A nanobody against a bacterial YfcL family protein

The nanobody covered an acidic surface of a bacterial YfcL family protein, formed by helices and the loops between them, where aspartates and glutamates lay among aromatic and aliphatic side chains. All structures and binding outcomes described here were computed, not measured.

Target sequence: MLDPLAARGEAIHKALLAMESECAEVDLFPLGYMIPQVELVLENADYAADDVVAEDFDATFEEWMHHAFAQDSMSVDDRERIGELWTEVRKRAQTTVGA

Starting nanobody sequence: EVQLVESGGGVVQPGRSLRLSCAASGFPVLLRSMHWVRQAPGKGLEWIGNIINSRRIKYNPSLKSLVTISRDDSTNTLYLQMNSLRAEDTAIYYCARQKKGTSITGIDTDAFDYWGKGTLVTVSS

Predicted structure:
Amino acid sequence: MLDPLAARGEAIHKALLAMESECAEVDLFPLGYMIPQVELVLENADYAADDVVAEDFDATFEEWMHHAFAQDSMSVDDRERIGELWTEVRKRAQTTVGA
Amino acid sequence: EVQLVESGGGVVQPGRSLRLSCAASGFPVLLRSMHWVRQAPGKGLEWIGNIINSRRIKYNPSLKSLVTISRDDSTNTLYLQMNSLRAEDTAIYYCARQKKGTSITGIDTDAFDYWGKGTLVTVSS
């Protein structure tokens, strides 16, 4: 795998888009918040492929989101729903073997 | 514009501890691999370690028990905690940002695109 972090991030991105296309109206904001944030991390994060594993994307994104929640004064309820959806998308994106 | 500014150096007695800071501007440190490197008088560069995220921090094995790297994303600042300082730890300490698309296999200044000016640590009684 040339860049396992980026491959994981792309899998996460695809899963979020699928979830958004299928979601109830209540989930439109949480998913619509996460999708652009994944795109920002994928475009701006850069690590040597030999220095990272796939789950380093998850760690970096979680830290990015923690920072973003504070900057946007995100409500407790929205943070909780985003967290639940984050757990779900991580499961959906686990189908990539050898990443 | 990207800037890295180290601080916290000075003269300390052997056995004491010191925390160095690297204030970054122009980019979020949490999205890049950030490194600490030092240079003792008359010697080459010595890699101390790097941080990619809070769960992926690597250290030079010879220094691992003496140093801790951390970062505060809210202030965009990288830290180096040094303990039980010895005279041989006297050096200029630099923070450096790993260049996009590079792998670090030893100290290669071409693998870093930005360096701080350095902060001097002198360990003397």

Residues are numbered sequentially along each chain, without an antibody numbering scheme. At the start, the binder's first recognition loop, CDR1, lay against target Trp64 and Tyr47. CDR2 faced target Asp51, Asp56, Glu62 and Glu63, and CDR3 reached target Asp46. Each step altered the best design so far, called the template, and was compared with it.

Scoring of P28F/K100R placed it above the starting template in predicted binding. In CDR1, Pro28 had rested on target Trp64, and the larger Phe28 reached target His67 as well. In CDR3, Arg100 kept the lysine's contact with target Asp46 and added hydrogen bonds to that residue and to the backbone of target Glu43. Binder Arg32 gained a salt bridge to the same aspartate, although binder Leu30 and Leu31 lost some contacts. This step could not separate the two replacements, and both were carried forward.

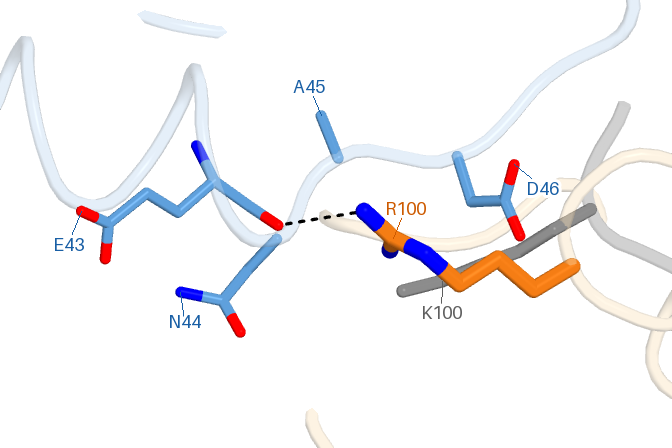
K100R beside target Glu43, Asn44, Ala45 and Asp46, with the old side chain gray, the new one orange and the target residues blue. Dashes in these pictures mark polar contacts in a single prediction; the text goes by what most predictions agree on, which may be fewer bonds.

Next came I52D, and the resulting nanobody was predicted to bind far more loosely than the template. Ile52 in CDR2 had packed against target Tyr47 and Val52. The variant could not be placed reliably on the target, but a carboxylate would plausibly be ill suited to a nonpolar contact on an acidic surface.

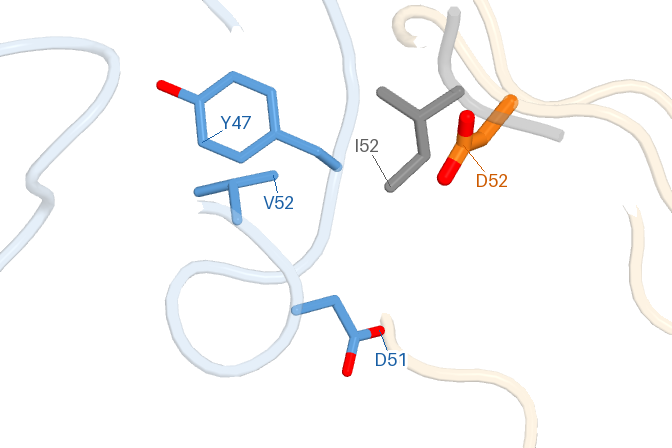
I52D beside target Tyr47, Asp51 and Val52.

When I52F was assessed, it greatly underperformed the template in modelled binding. Phenylalanine preserved the nonpolar character of Ile52, yet no dependable binding pose emerged. The site beside target Tyr47 and Val52 therefore appeared to select for size or shape as well as hydrophobicity.

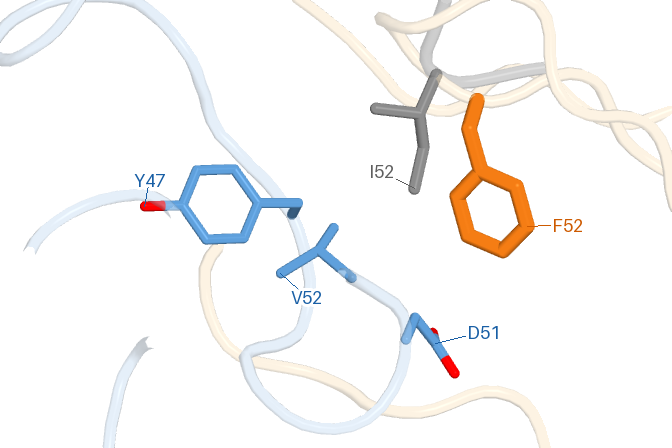
I52F beside target Tyr47, Asp51 and Val52.

K99L was predicted to make binding neither tighter nor looser. Lys99 in CDR3 had only grazed target Asp46, and leucine made no lasting contact, so there was probably little to lose. Binder Leu31 regained contact with target Val41 and Asn44 without evident benefit, and the template was retained.

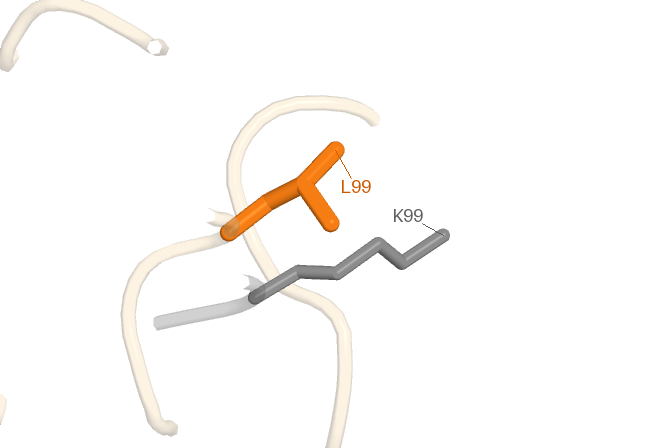
K99L, with no target residue near enough to be drawn.

Scoring of S54F placed its predicted binding far below that of the template. Ser54 in CDR2 had hydrogen-bonded to target Glu63 through both its backbone and its hydroxyl. Phenylalanine removed the hydroxyl and added much bulk, which may explain why the variant had no well-defined position on the target.

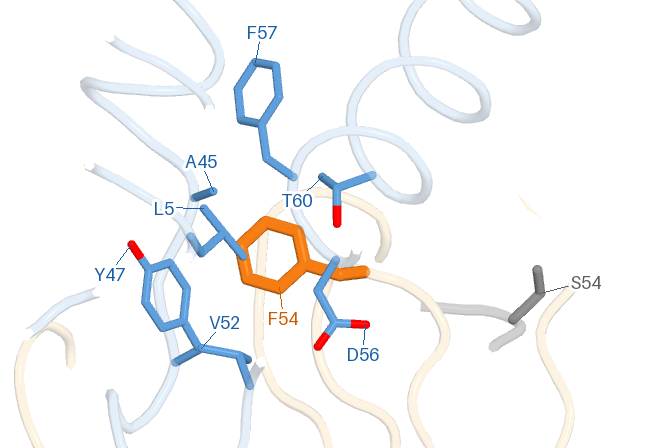
S54F laid onto the earlier design's pose, with target residues including Tyr47, Val52, Asp56, Phe57 and Thr60.

The next replacement was S54D, and the result was a looser predicted binder than the template. The serine's hydrogen bonds gave way to a negative charge close to target Glu63, so repulsion had probably replaced attraction. CDR1 contacts also rearranged, and binder Arg32 lost its salt bridge to target Asp46.

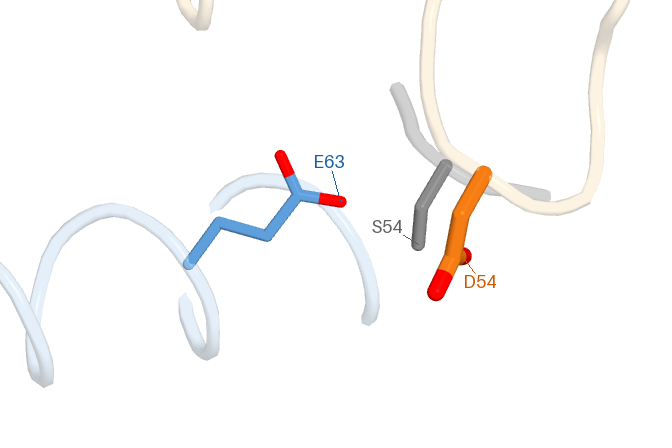
S54D beside target Glu63.

On assessment, R56Y fell far short of the template in computed binding. Arg56 in CDR2 had formed a salt bridge with target Asp56. Tyrosine instead lay against target Asp51 and hydrogen-bonded to its backbone, while binder Arg32 lost its hold on target Asp46. The new neutral contacts apparently could not compensate for the lost charge pairs.

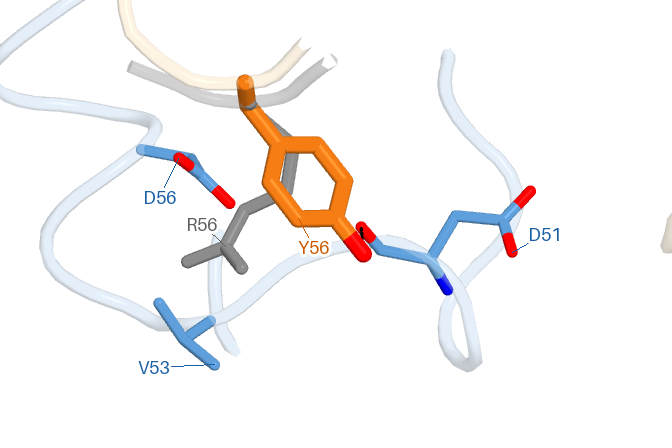
R56Y beside target Asp51, Val53 and Asp56.

S54P was expected to make the nanobody a looser binder than the template. Proline still touched target Glu63, but it had neither a backbone NH nor a hydroxyl with which to donate hydrogen bonds. Together, the replacements tried here suggested that a small donor suited this glutamate, and Ser54 stayed.

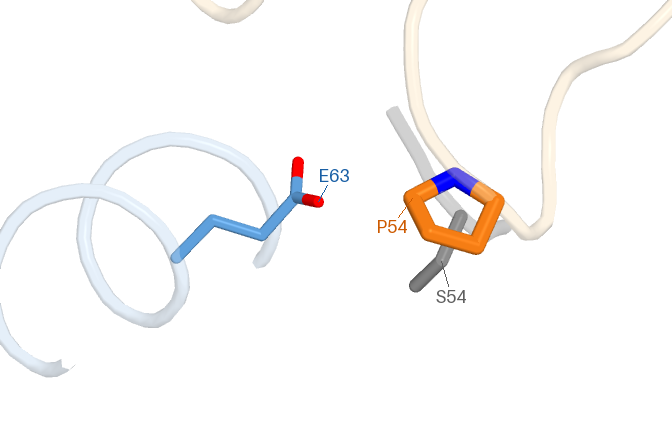
S54P beside target Glu63.

Scoring put I52M far below the template in predicted affinity. Methionine is nonpolar and close to isoleucine in size, but again no reliable pose was found. Packing against target Tyr47 and Val52 may have depended on the compact, branched shape of isoleucine.

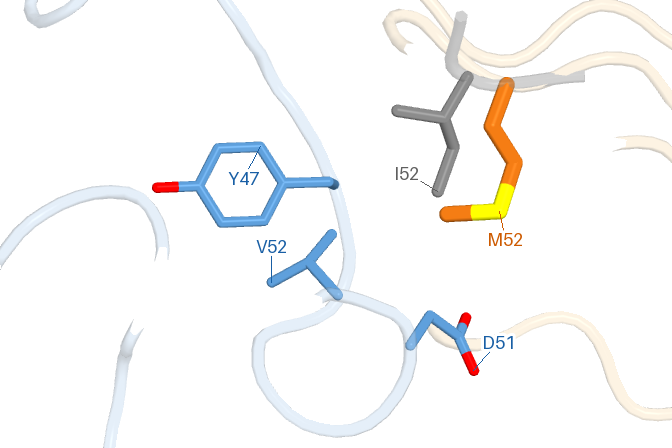
I52M beside target Tyr47, Asp51 and Val52.

The following step tested T102V, which was predicted to bind about as tightly as the template. Threonine at this CDR3 position had brushed target Tyr47 and Ala48, and the similarly shaped valine brushed only the latter. The hydroxyl seemed to contribute little, and the replacement was not adopted.

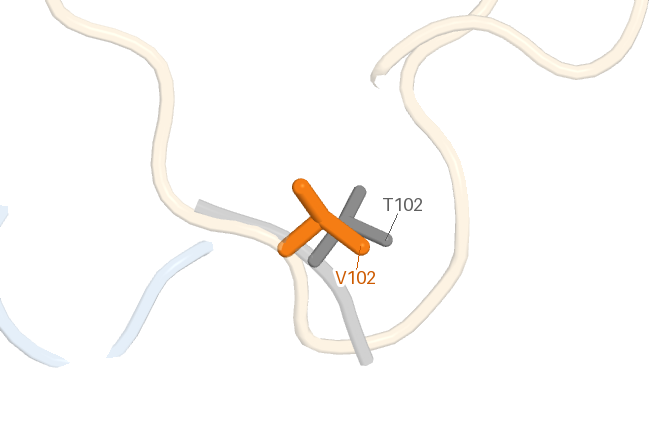
T102V, with no target residue near enough to be drawn.

When Q98R was assessed, it greatly outperformed the template in predicted binding. Gln98 in CDR3 had lightly touched target Tyr47 and Ala48, and arginine made no persistent contact, so direct contacts did not explain the gain. Elsewhere, binder Leu31 settled against target Leu40, Val41 and Asn44, while it and binder Arg32 lost their bonds to target Asp46. The added positive charge may have favored approach to the acidic surface, or the arginine may have repositioned the loops. This variant became the template.

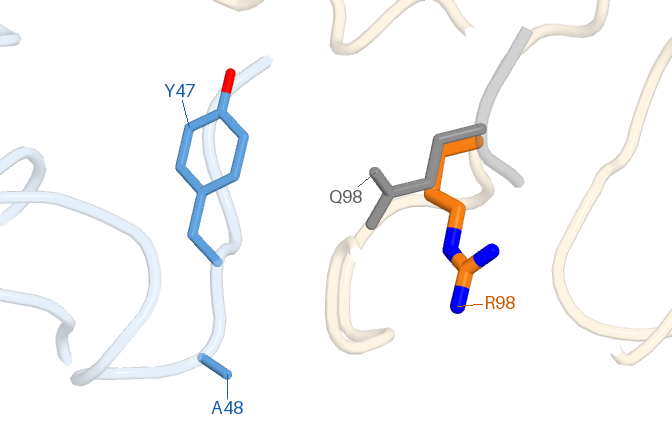
Q98R beside target Tyr47 and Ala48.

I52P/I104L was predicted to make binding far looser than in the new template. Binder Ile52 had contacted target Tyr47, and Ile104 in CDR3 had met target Asp51 through packing and a backbone hydrogen bond. Neither new residue held a steady contact, the nanobody shifted, and binder Asn53 lost its hydrogen bond to target Asp56. The result agreed with the earlier sensitivity of position 52, although I104L may have contributed.

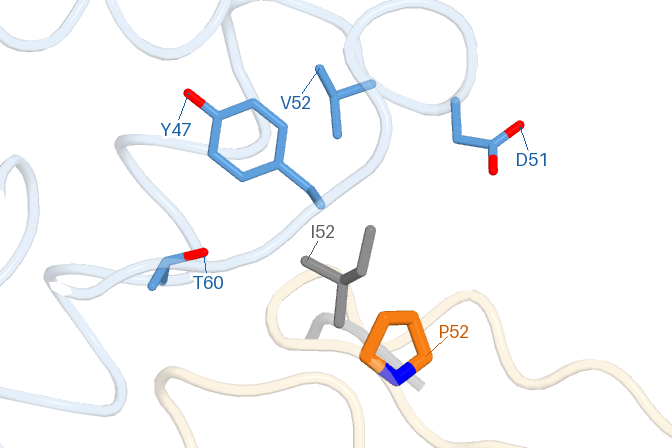
I52P beside target Tyr47, Asp51, Val52 and Thr60.

Scoring of L31M/I104N placed it far below the template in modelled binding. Met31 in CDR1 retained the leucine's contacts with target Leu40, Val41, Asn44 and Trp64, and Asn104 retained those of the isoleucine with target Asp51. Binder Leu30 lost contact with target Glu63 and His67, but bonds to target Asp46 were gained elsewhere. The contacts offered no clear explanation, and neither replacement could be blamed alone.

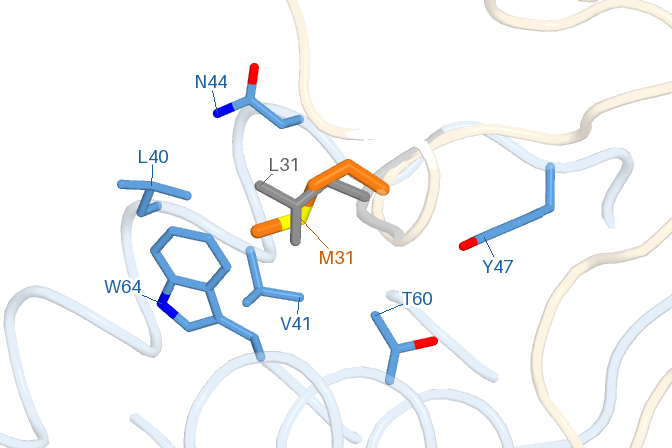
L31M among target Leu40, Val41, Asn44, Tyr47, Thr60 and Trp64.

The pair F28T/T102H was evaluated next and gave a far looser predicted binder than the template. Binder Phe28 had covered target Trp64 and His67, whereas threonine scarcely reached the tryptophan. Binder position 102 made only glancing contacts with either side chain. Lost aromatic packing was thus the likelier cause, though it was not tested separately.

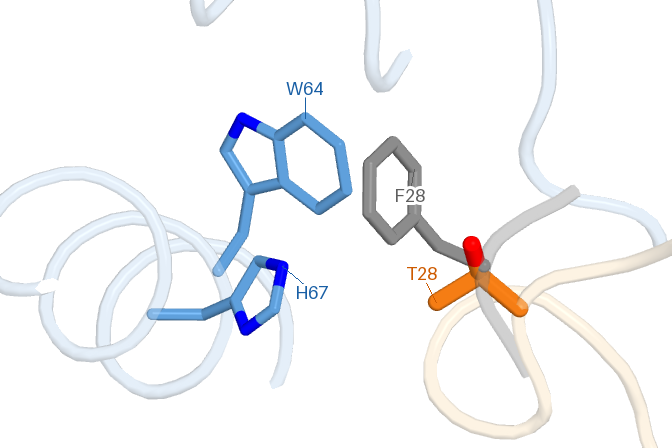
F28T beside target Trp64 and His67.

On assessment, R32K outperformed the template in computed binding. In this template, Arg32 in CDR1 had simply rested against target Asn44. Lysine hydrogen-bonded to that residue's backbone and formed a salt bridge with target Asp46, while binder Leu31 and Ser33 gained backbone hydrogen bonds to the aspartate. Some packing by binder Leu31 and Ile52 was lost, but the smaller cation seemed to seat CDR1 better against the target loop. The replacement was carried forward.

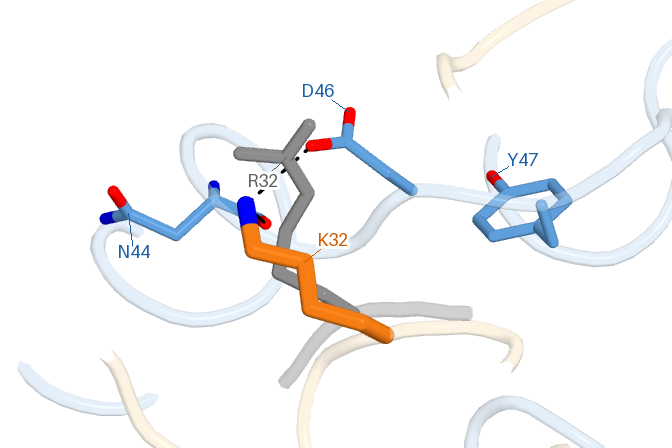
R32K beside target Asn44, Asp46 and Tyr47.

R100K was expected to leave binding neither tighter nor looser. Binder Arg100 had formed a salt bridge with target Asp46 and hydrogen bonds to the backbones of target Leu42 and Ala45, whereas lysine only lay against target Asp46 and Tyr47. Those polar bonds apparently added little net benefit. The reversal also hinted that Phe28 had supplied the gain in the first step, although the background had since changed. The template kept Arg100.

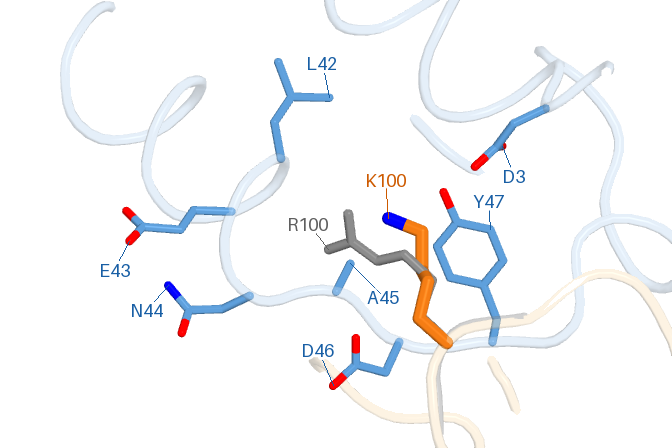
R100K beside target Asp3 and the stretch from Leu42 to Tyr47.

Scoring of K32H placed it far below the template in predicted binding. Histidine only skimmed target Asn44 and Tyr47, and the lysine's hydrogen bond and salt bridge disappeared, along with the backbone bonds from binder Leu31 and Ser33 to target Asp46. A shorter, mostly neutral side chain probably could not anchor this part of CDR1, and Lys32 stayed.

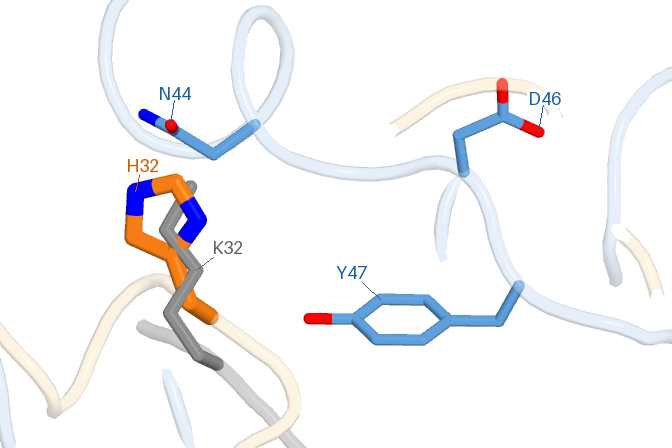
K32H beside target Asn44, Asp46 and Tyr47.

The best design overall carried P28F/R32K/Q98R/K100R. Its interface was modelled with confidence, and it was predicted to bind far better than the starting nanobody.

Final sequence: EVQLVESGGGVVQPGRSLRLSCAASGFFVLLKSMHWVRQAPGKGLEWIGNIINSRRIKYNPSLKSLVTISRDDSTNTLYLQMNSLRAEDTAIYYCARRKRGTSITGIDTDAFDYWGKGTLVTVSS

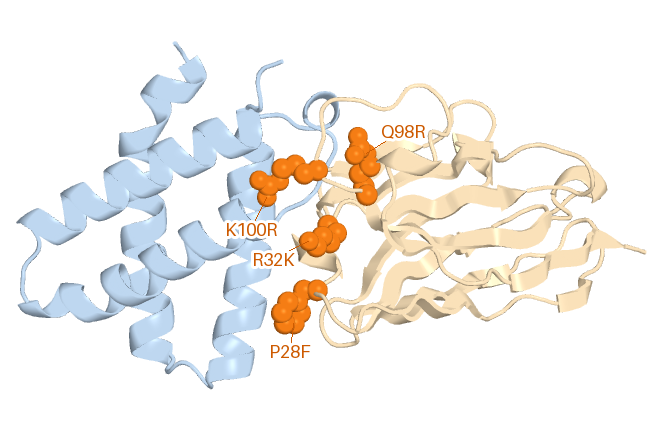
The whole final complex, with the target pale blue, the binder pale orange and the side chains that differ from the start shown as orange spheres.

The predictions favored a binder that combined positive charge with closely fitted nonpolar side chains. In CDR1, this meant an aromatic residue at position 28 against target Trp64 and His67, flanked by binder Leu30 and Leu31, and lysine at 32 to pair with target Asp46. In CDR2, it meant branched isoleucine at 52, a small hydrogen-bond donor at 54 for target Glu63, and arginine at 56 for target Asp56. In CDR3, arginine was favored at 98, where it lay against target Tyr47 and Ala48 in the final model. Either lysine or arginine served at 100, and positions 99 and 102 tolerated leucine and valine, respectively. The predictions argued against reshaping binder Ile52, placing an acid or a nonpolar residue opposite target Glu63, and exchanging the cations at binder positions 32 and 56 for neutral rings.